The antibody Fv covers a largely helical surface of a phage protein from Clostridium beijerinckii, where charged side chains sit among aromatic and aliphatic ones. The heavy chain extends onto a neighboring strand, and the light chain reaches the target's C-terminus.

Target sequence: MGTKMTIFFRKSTGDLADIIQGEQTMDMYGELKTDYELIYSFVVVDFDEYVMKNSRLFCIVDGKVKLKDVDELKKYM

Starting Fv: VH: QVQLQESGPGLVKPSQTLSLTCTVSGYSIPRATLDNWIRQHPGKGLEWIGYITAAGSTNYNPSLKSRVTISRDTSKNQFSLKLSSVTAADTAVYYCARYHNSVVYWGQGTLVTVSS VL: DVVMTQSPLSLPVTLGQPASISCRSSQSLLNKYGLNVLEWFQQRPGQSPRLLIYGAFLRASGVPDRFSGSGSGTDFTLKISRVEAEDVGVYYCYQLMNGTATFGQGTKLEIK

Computed backbone of the complex, before any changes:
């Protein structure tokens, strides 16, 4: 149960915007879907606590979750 | 600003159920959160009890799992701990903590004494 | 269960001097994304804990840069480059991997 999570991310940068446990689509935004699709997309991945609670450390590259590179992580050092 | 506060009885009799509630104020519930209960026995270190996600999924400390239930009430921005069949060994300060976006918000802690 | 073992358990330090605390885990904390899921918490006397370090080396918001973390896999270190009076307290390492979390035993830092 709850073995998946949906990551909404900014298309231009790959930065994570929101993470919801379970499988979702942009349909969850209802009337706002059309506007949000201009900026965001989503991927469904395996549930991971550390990604969920530390989303600022990760980005989406080619549909996959990646740890940000060293230069970006230096903001948090 | 986000604040967490534990509430519940400070004195519980052996064999009863310890019941605590954590109330979160200062914003609406974020989706990407782990809401935790952690305790600290007198003069001892920290012990993780378990967490609950915004979606209601739970994971518990295996040593406590048979006696622990963590639940949430999203309409009140609350999450709760029930620990059944308590003994004097369950006397501790109990903390609630919300882990979100690389920040951890802690309650002040509440002492629960199990007295026989 | 992942066992977290800290050393030393008691650490007296002269004000202004460096301090170093070790944490060893019973299994690797390196996750599939290349991040060590190791955290350090500080608990000052009479206070709730606070997060100092996450991802083994990343400082939490508001944590002074005299605190640093290092290590990988099973061996991790928290360093304080110049101990101040406000650093008195107990320091815990912590992991959350595969759904269950554990704390180390704690290291009590005192000024002497």
């Amino acid at each position: 149960m709850g073995t998946k999570m949906t990551i909404f991310f900014r298309k231009s940068t790959g930065d994570l915007a929101d993470i919801i446990q379970g499988e979702q689509t942009m349909d969850m935004y209802g009337e706002l879907k059309t506007d949000y699709e201009l900026i965001y997309s989503f991927v469904v991945v395996d549930f991971d606590e550390y990604v969920m609670k530390n989303s600022r450390l990760f980005c989406i590259v080619d549909g996959k979750v990646k740890l940000k590179d060293v230069d970006e992580l230096k903001k948090y050092m | 600003q986000v604040q967490l506060q534990e509430s519940g009885p400070g004195l519980v009799k052996p064999s009863q159920t310890l019941s605590l509630t954590c109330t979160v104020s200062g914003y609406s519930i974020p989706r990407a959160t782990l809401d935790n209960w952690i305790r600290q026995h007198p003069g001892k270190g920290l012990e993780w009890i378990g967490y609950i996600t915004a979606a209601g999924s739970t994971n518990y400390n295996p040593s406590l799992k048979s006696r622990v239930t963590i639940s949430r009430d999203t309409s009140k921005n609350q999450f709760s701990l029930k620990l059944s069949s308590v003994t004097a060994a369950d006397t501790a300060v109990y903390y609630c903590a919300r882990y979100h976006n690389s920040v951890v918000y802690w309650g002040q802690g509440t002492l629960v004494t199990v007295s026989s | 269960d992942v066992v977290m073992t800290q050393s030393p358990l008691s650490l007296p330090v002269t004000l202004g001097q460096p301090a170093s605390i070790s944490c060893r885990s019973s299994q690797s904390l390196l996750n599939k994304y290349g991040l060590n899921v190791l955290e350090w918490f500080q608990q000052r006397p009479g206070q709730s804990p606070r997060l100092l370090i996450y991802g083994a080396f990343l400082r939490a918001s508001g944590v002074p840069d005299r605190f640093s973390g290092s290590g990988s896999g099973t061996d991790f270190t928290l360093k304080i480059s110049r101990v101040e009076a406000e650093d008195v307290g107990v320091y815990y390492c912590y992991q959350l991997m595969n759904g269950t979390a554990t704390f180390g035993q704690g290291t009590k830092l005192e000024i002497k």

All structures and binding outcomes here are computed predictions, and none has been checked by experiment. Residues are numbered sequentially along each chain, not by an antibody scheme.

In the starting model, the two chains meet over target Glu49, Tyr50 and Lys53. Each mutant is built on, and compared with, the best design so far, called the reference. At first this is the starting Fv.

The first mutant combines heavy-chain Y51M with light-chain R59W, and predicted binding is essentially unchanged. In CDR-H2, methionine still rests against target Glu49 and reaches Met1, but lacks the tyrosine's hydrogen bond. Glu49 also loses its bond to the light-chain Gly99 backbone and gains one from heavy-chain Asn59, which may compensate. In CDR-L2, tryptophan keeps the backbone bond to target Tyr76 and the packing on Met77, though not the bond to Met77. Neither substitution is kept.

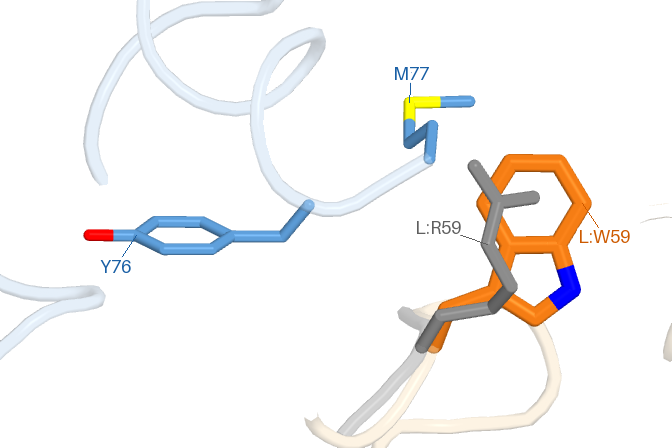
Light-chain R59W beside target Tyr76 and Met77, with the old side chain in gray, the new one in orange and target residues in blue. The close-ups each come from a single predicted structure, whose polar contacts are dashed; the text follows the consensus of the predictions, so the two can differ.

Light-chain E39S with light-chain G99A is predicted to impair binding severely. In the reference, Glu39 of CDR-L1 hydrogen-bonds to target Tyr50 and forms a salt bridge with Lys53, while the Gly99 backbone in CDR-L3 bonds to target Glu49. The mutant cannot be placed reliably on the target. Serine is short and uncharged, and alanine may crowd the glycine's loop, so either could be responsible. Both are dropped.

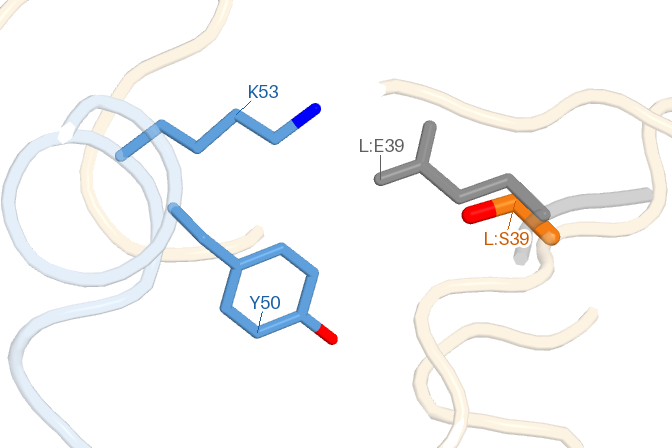
Light-chain E39S with target Tyr50 and Lys53.

Pairing heavy-chain T53N with light-chain L96I gives a large predicted loss, and the reference stands. Thr53 in CDR-H2 hydrogen-bonds to target Gln21 and lies against Phe47, a mixed site that suits its hydroxyl and methyl groups. Leu96 in CDR-L3 contacts target Glu49. Asparagine is more polar and isoleucine branches nearer the backbone, but without a dependable model of the complex the cause stays open.

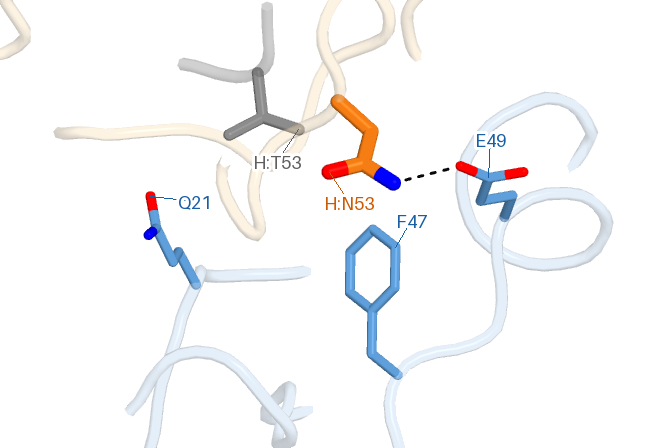
Heavy-chain T53N near target Gln21, Phe47 and Glu49.

The mutant carrying heavy-chain N101Y and light-chain L96Q is expected to be a much weaker binder and is discarded. Asn101 in CDR-H3 uses its backbone to hydrogen-bond with target Lys53 and Arg56. A bulky ring might displace that backbone, while glutamine changes the nonpolar surface that Leu96 offers target Glu49. No trustworthy bound arrangement emerges to test either idea.

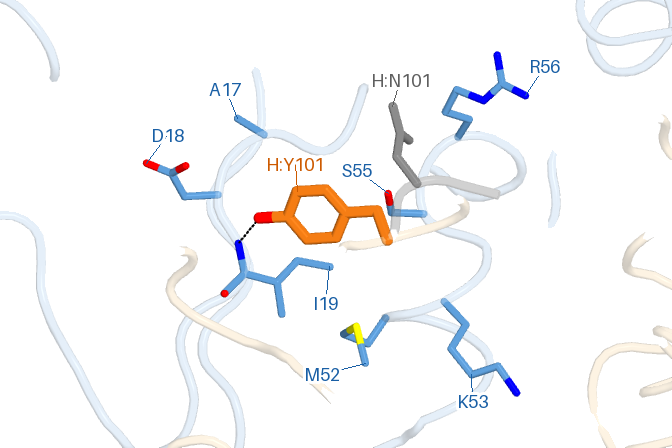
Heavy-chain N101Y among target residues including Asp18, Met52, Lys53 and Arg56.

Light-chain Y94E, made alone, is predicted to weaken binding. This CDR-L3 tyrosine only grazes target Lys53, and glutamate makes no lasting contact with the target despite its complementary charge. So small a change in contacts explains little, although the ring may help support the surrounding loops. Tyrosine stays.

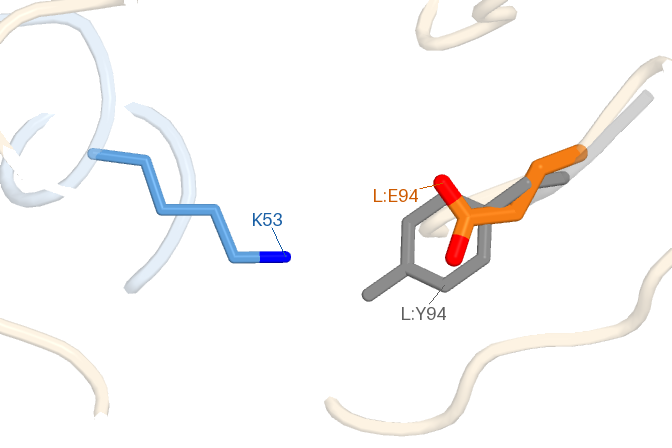
Light-chain Y94E next to target Lys53.

Heavy-chain T33Y is predicted to improve binding. Both the old and new residues in CDR-H1 merely brush target Met52, and the differences lie elsewhere. The backbones of heavy-chain Arg31 and Ala32 now hydrogen-bond to target Asp18, and heavy-chain Leu34 gains packing on Met52, while light-chain Leu58 lets go of target Tyr76. The ring plausibly acts indirectly, settling its loop against the target. This mutant becomes the reference.

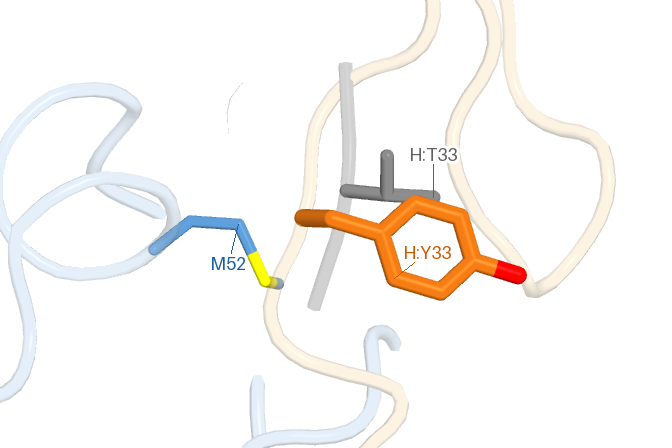
Heavy-chain T33Y next to target Met52.

With heavy-chain L34W and light-chain V37I, predicted binding falls sharply. Leu34 of CDR-H1 fits against target Glu49, Met52 and Lys53, and Val37 of CDR-L1 against target Tyr50. Both substitutions add bulk at the center of the interface, so crowding is a reasonable guess, though the modelled complex is too uncertain to show it. Neither is carried forward.

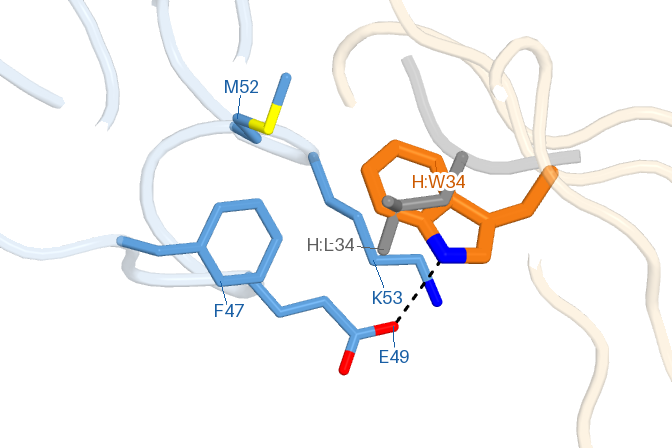
Heavy-chain L34W with target Phe47, Glu49, Met52 and Lys53.

Heavy-chain Y99K plus light-chain G99S brings a large predicted loss and is set aside. Tyr99 in CDR-H3 lies along target Lys53 and hydrogen-bonds to it in the reference, so lysine would put like charges close together. Serine adds a side chain where the light-chain backbone bonds to target Glu49. The mutant has no reliable placement, and these effects cannot be separated.

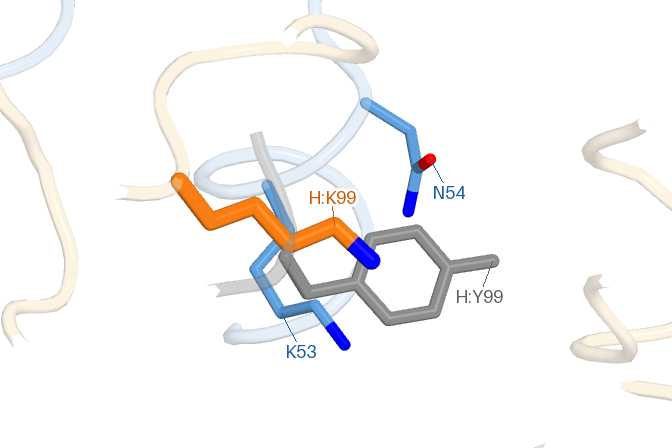
Heavy-chain Y99K near target Lys53 and Asn54.

Heavy-chain P30A and light-chain R59A together leave predicted binding about level. In CDR-H1, proline and alanine alike only skim target Asp18. Arg59 makes just glancing contact with target Tyr76 and Met77 in the current reference, and alanine still grazes Met77. There seems to be little to lose at either position, and the reference is unchanged.

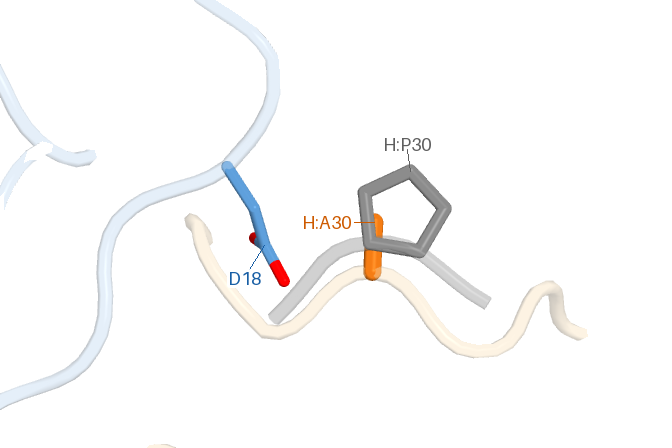
Heavy-chain P30A beside target Asp18.

Combining heavy-chain S57Y with light-chain L38S is predicted to strengthen binding. In CDR-H2, serine's hydrogen bond to target Gln21 gives way to a ring lying against both Gln21 and Phe47. Light-chain position 38, in CDR-L1, hardly reaches target Tyr50 before or after. The broader aromatic contact is the likelier explanation, but neither substitution is tested alone. Both enter the reference.

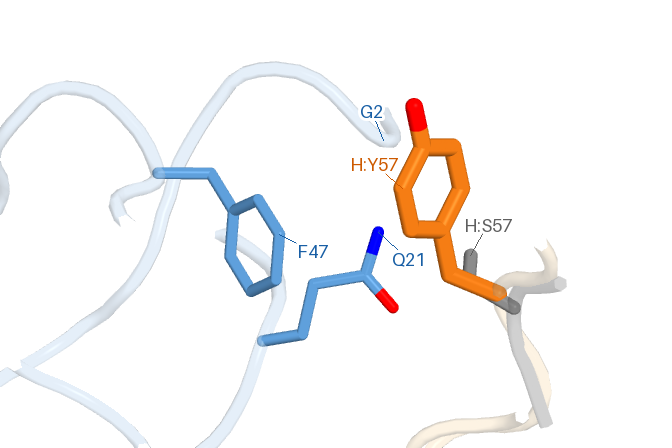
Heavy-chain S57Y with target Gly2, Gln21 and Phe47.

Light-chain R59L makes no appreciable difference to predicted binding and is not retained. Arginine leans on target Met77 in this reference, whereas leucine only brushes Tyr76. Taken with the tryptophan and alanine mutants, this suggests that the side chain at this edge position matters little.

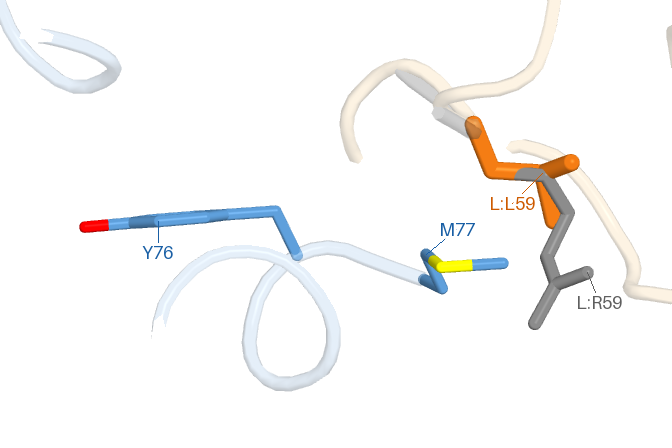
Light-chain R59L near target Tyr76 and Met77.

The single substitution heavy-chain T53A is predicted to weaken binding greatly. Alanine still contacts target Phe47 but has no hydroxyl to bond with Gln21. The backbone bonds from heavy-chain Arg31 and Ala32 to target Asp18 also disappear, as does the packing of light-chain Glu39 on target Tyr50. New heavy-chain contacts with target Met52 and Phe47 apparently do not make up for this. Threonine stays, and its bond to Gln21 may help hold the neighboring loops in register.

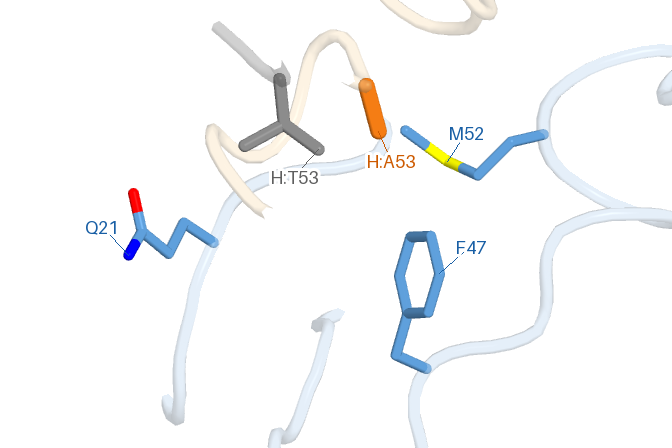
Heavy-chain T53A with target Gln21, Phe47 and Met52.

Heavy-chain R31W with light-chain F57Y yields a predicted gain. In CDR-H1, Arg31 forms a salt bridge with target Asp18 and touches Ile20. Tryptophan gives up the charge pair, keeps the backbone bond to Asp18, and spreads across target Phe8, Asp18, Ile20, Met28 and Tyr29. In CDR-L2, tyrosine rests on target Met77 as phenylalanine does, and elsewhere light-chain Tyr33 picks up target Asp48. Covering a largely hydrophobic patch with the indole probably helps, although the pairing prevents firm credit. The reference takes both substitutions.

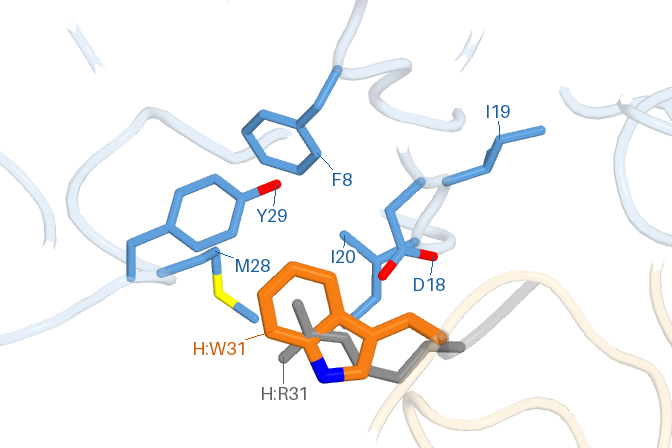
Heavy-chain R31W among target Phe8, Asp18, Ile19, Ile20, Met28 and Tyr29.

The mutant with heavy-chain W31G and heavy-chain Y33P is expected to be a far weaker binder. Neither new residue keeps a steady hold on the target. The indole's packing vanishes, heavy-chain Ala32 loses its backbone bonds to target Asp18 and Ile19 while gaining contact with Met52, and heavy-chain Tyr57 leaves target Gly2. Besides removing the rings, flexible glycine and constrained proline probably reshape CDR-H1. The reference is retained.

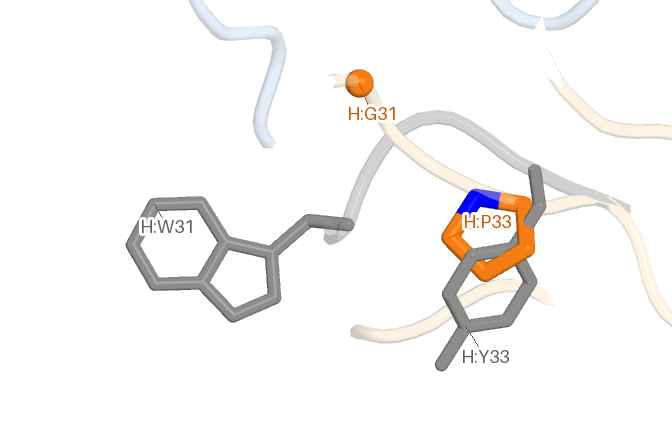
Heavy-chain W31G and Y33P, with the old binder laid onto the new pose and no target residue near enough to draw.

For heavy-chain Y99H together with light-chain Y33W, predicted binding holds roughly steady. Histidine stays against target Lys53 but loses the tyrosine's hydrogen bond. In CDR-L1, tryptophan preserves the contacts with target Asp48, Val51, Phe58 and Val65 and adds a bond to the Val65 backbone. Both aromatic swaps may be tolerated, or their effects may cancel. Neither is adopted.

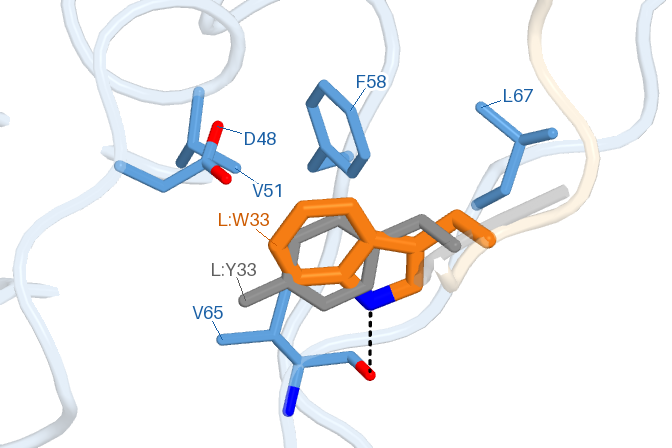
Light-chain Y33W with target Asp48, Val51, Phe58, Val65 and Leu67.

Heavy-chain T53K and heavy-chain N101K are jointly predicted to impair binding by a wide margin. Lys53 of the heavy chain touches target Phe47 but makes no bond to Gln21. In the reference, Asn101 hydrogen-bonds with target Lys53, Ser55 and Arg56, whereas its replacement bonds to the backbones of target Ala17 and Met52. Heavy-chain Trp31 loses target Phe8 and Asp18 as other contacts form around Gln21 and Phe47. The long, charged side chains appear to shift the heavy chain on the target, and both are rejected.

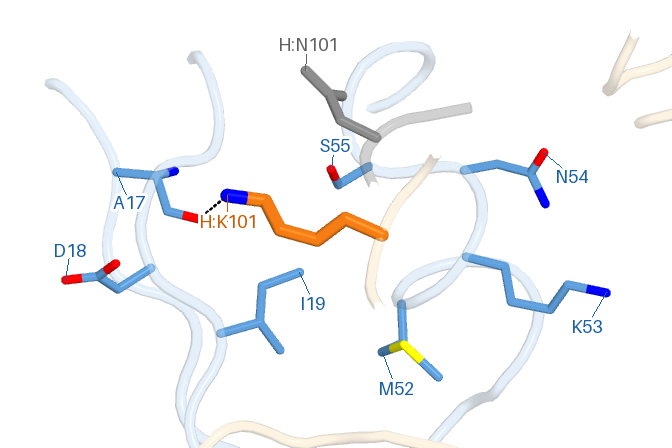
Heavy-chain N101K among target residues including Ala17, Met52, Lys53 and Ser55.

Light-chain Y57N with light-chain L58G produces a predicted loss. In CDR-L2, Tyr57 covers target Met77, and Leu58 nestles against target Leu57, Tyr76 and Met77. Neither replacement maintains contact, and light-chain Arg59 loses the bonds it makes to the Tyr76 and Met77 backbones in this reference. Removing nonpolar bulk seems to release the target's C-terminus, and the reference stays as it is.

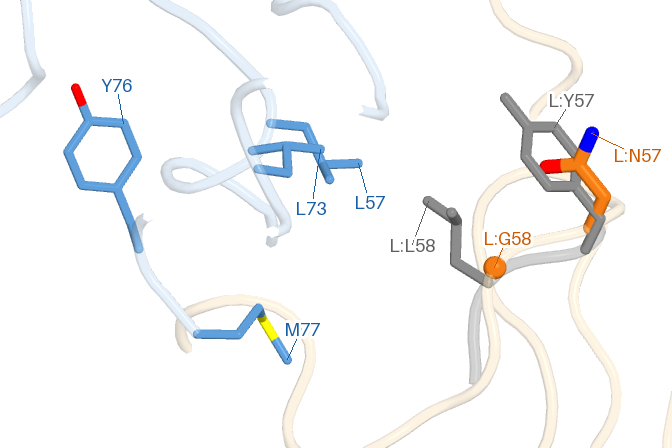
Light-chain Y57N and L58G near target Leu57, Leu73, Tyr76 and Met77.

The best design overall carries heavy-chain R31W, T33Y and S57Y with light-chain L38S and F57Y. It is expected to be a much stronger binder than the starting Fv, and its interface is modelled with confidence.

Final Fv: VH: QVQLQESGPGLVKPSQTLSLTCTVSGYSIPWAYLDNWIRQHPGKGLEWIGYITAAGYTNYNPSLKSRVTISRDTSKNQFSLKLSSVTAADTAVYYCARYHNSVVYWGQGTLVTVSS VL: DVVMTQSPLSLPVTLGQPASISCRSSQSLLNKYGLNVSEWFQQRPGQSPRLLIYGAYLRASGVPDRFSGSGSGTDFTLKISRVEAEDVGVYYCYQLMNGTATFGQGTKLEIK

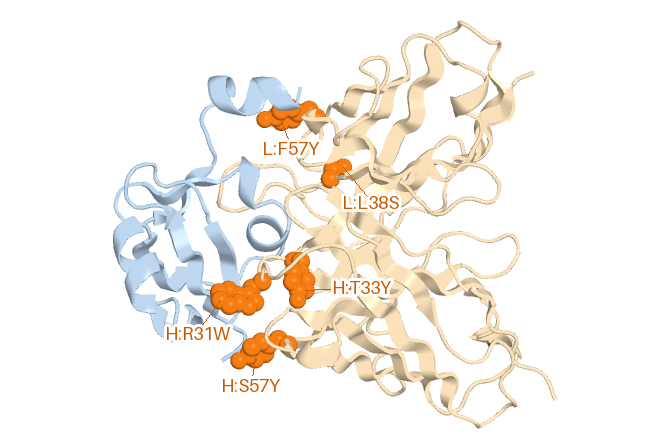
The whole final complex, with the target in pale blue, the binder in pale orange and side chains that differ from the start as orange spheres.

At the center of this site, the predictions favor close-fitting partners for target Glu49, Tyr50 and Lys53. Light-chain Glu39 supplies a negative charge and heavy-chain Tyr99 an aromatic face. Heavy-chain Leu34 and light-chain Val37 and Leu96 provide moderate aliphatic bulk, while heavy-chain Asn101 and light-chain Gly99 make backbone hydrogen bonds. These positions change only in pairs, so their individual needs are inferred. Single substitutions give clearer support for heavy-chain Thr53, whose small hydroxyl-bearing side chain meets target Gln21, and for tyrosines at heavy-chain 33 and light-chain 94, which may act indirectly.

Around that center, the predictions favor aromatic and hydrophobic cover. This means tryptophan at heavy-chain 31 over target Phe8, Ile20, Met28 and Tyr29, tyrosine at heavy-chain 57 by target Gln21, and a ring at light-chain 33 against target Val51, Phe58 and Val65. An aromatic at light-chain 57 and leucine at 58 suit the target's C-terminus, while light-chain 59 accepts varied side chains. The changes to avoid, on these predictions, are extra bulk or lysines in the central contacts, loss of the Thr53 hydrogen bond or the Glu39 salt bridge, and stripping the large nonpolar side chains that CDR-H1 and CDR-L2 lay against the target.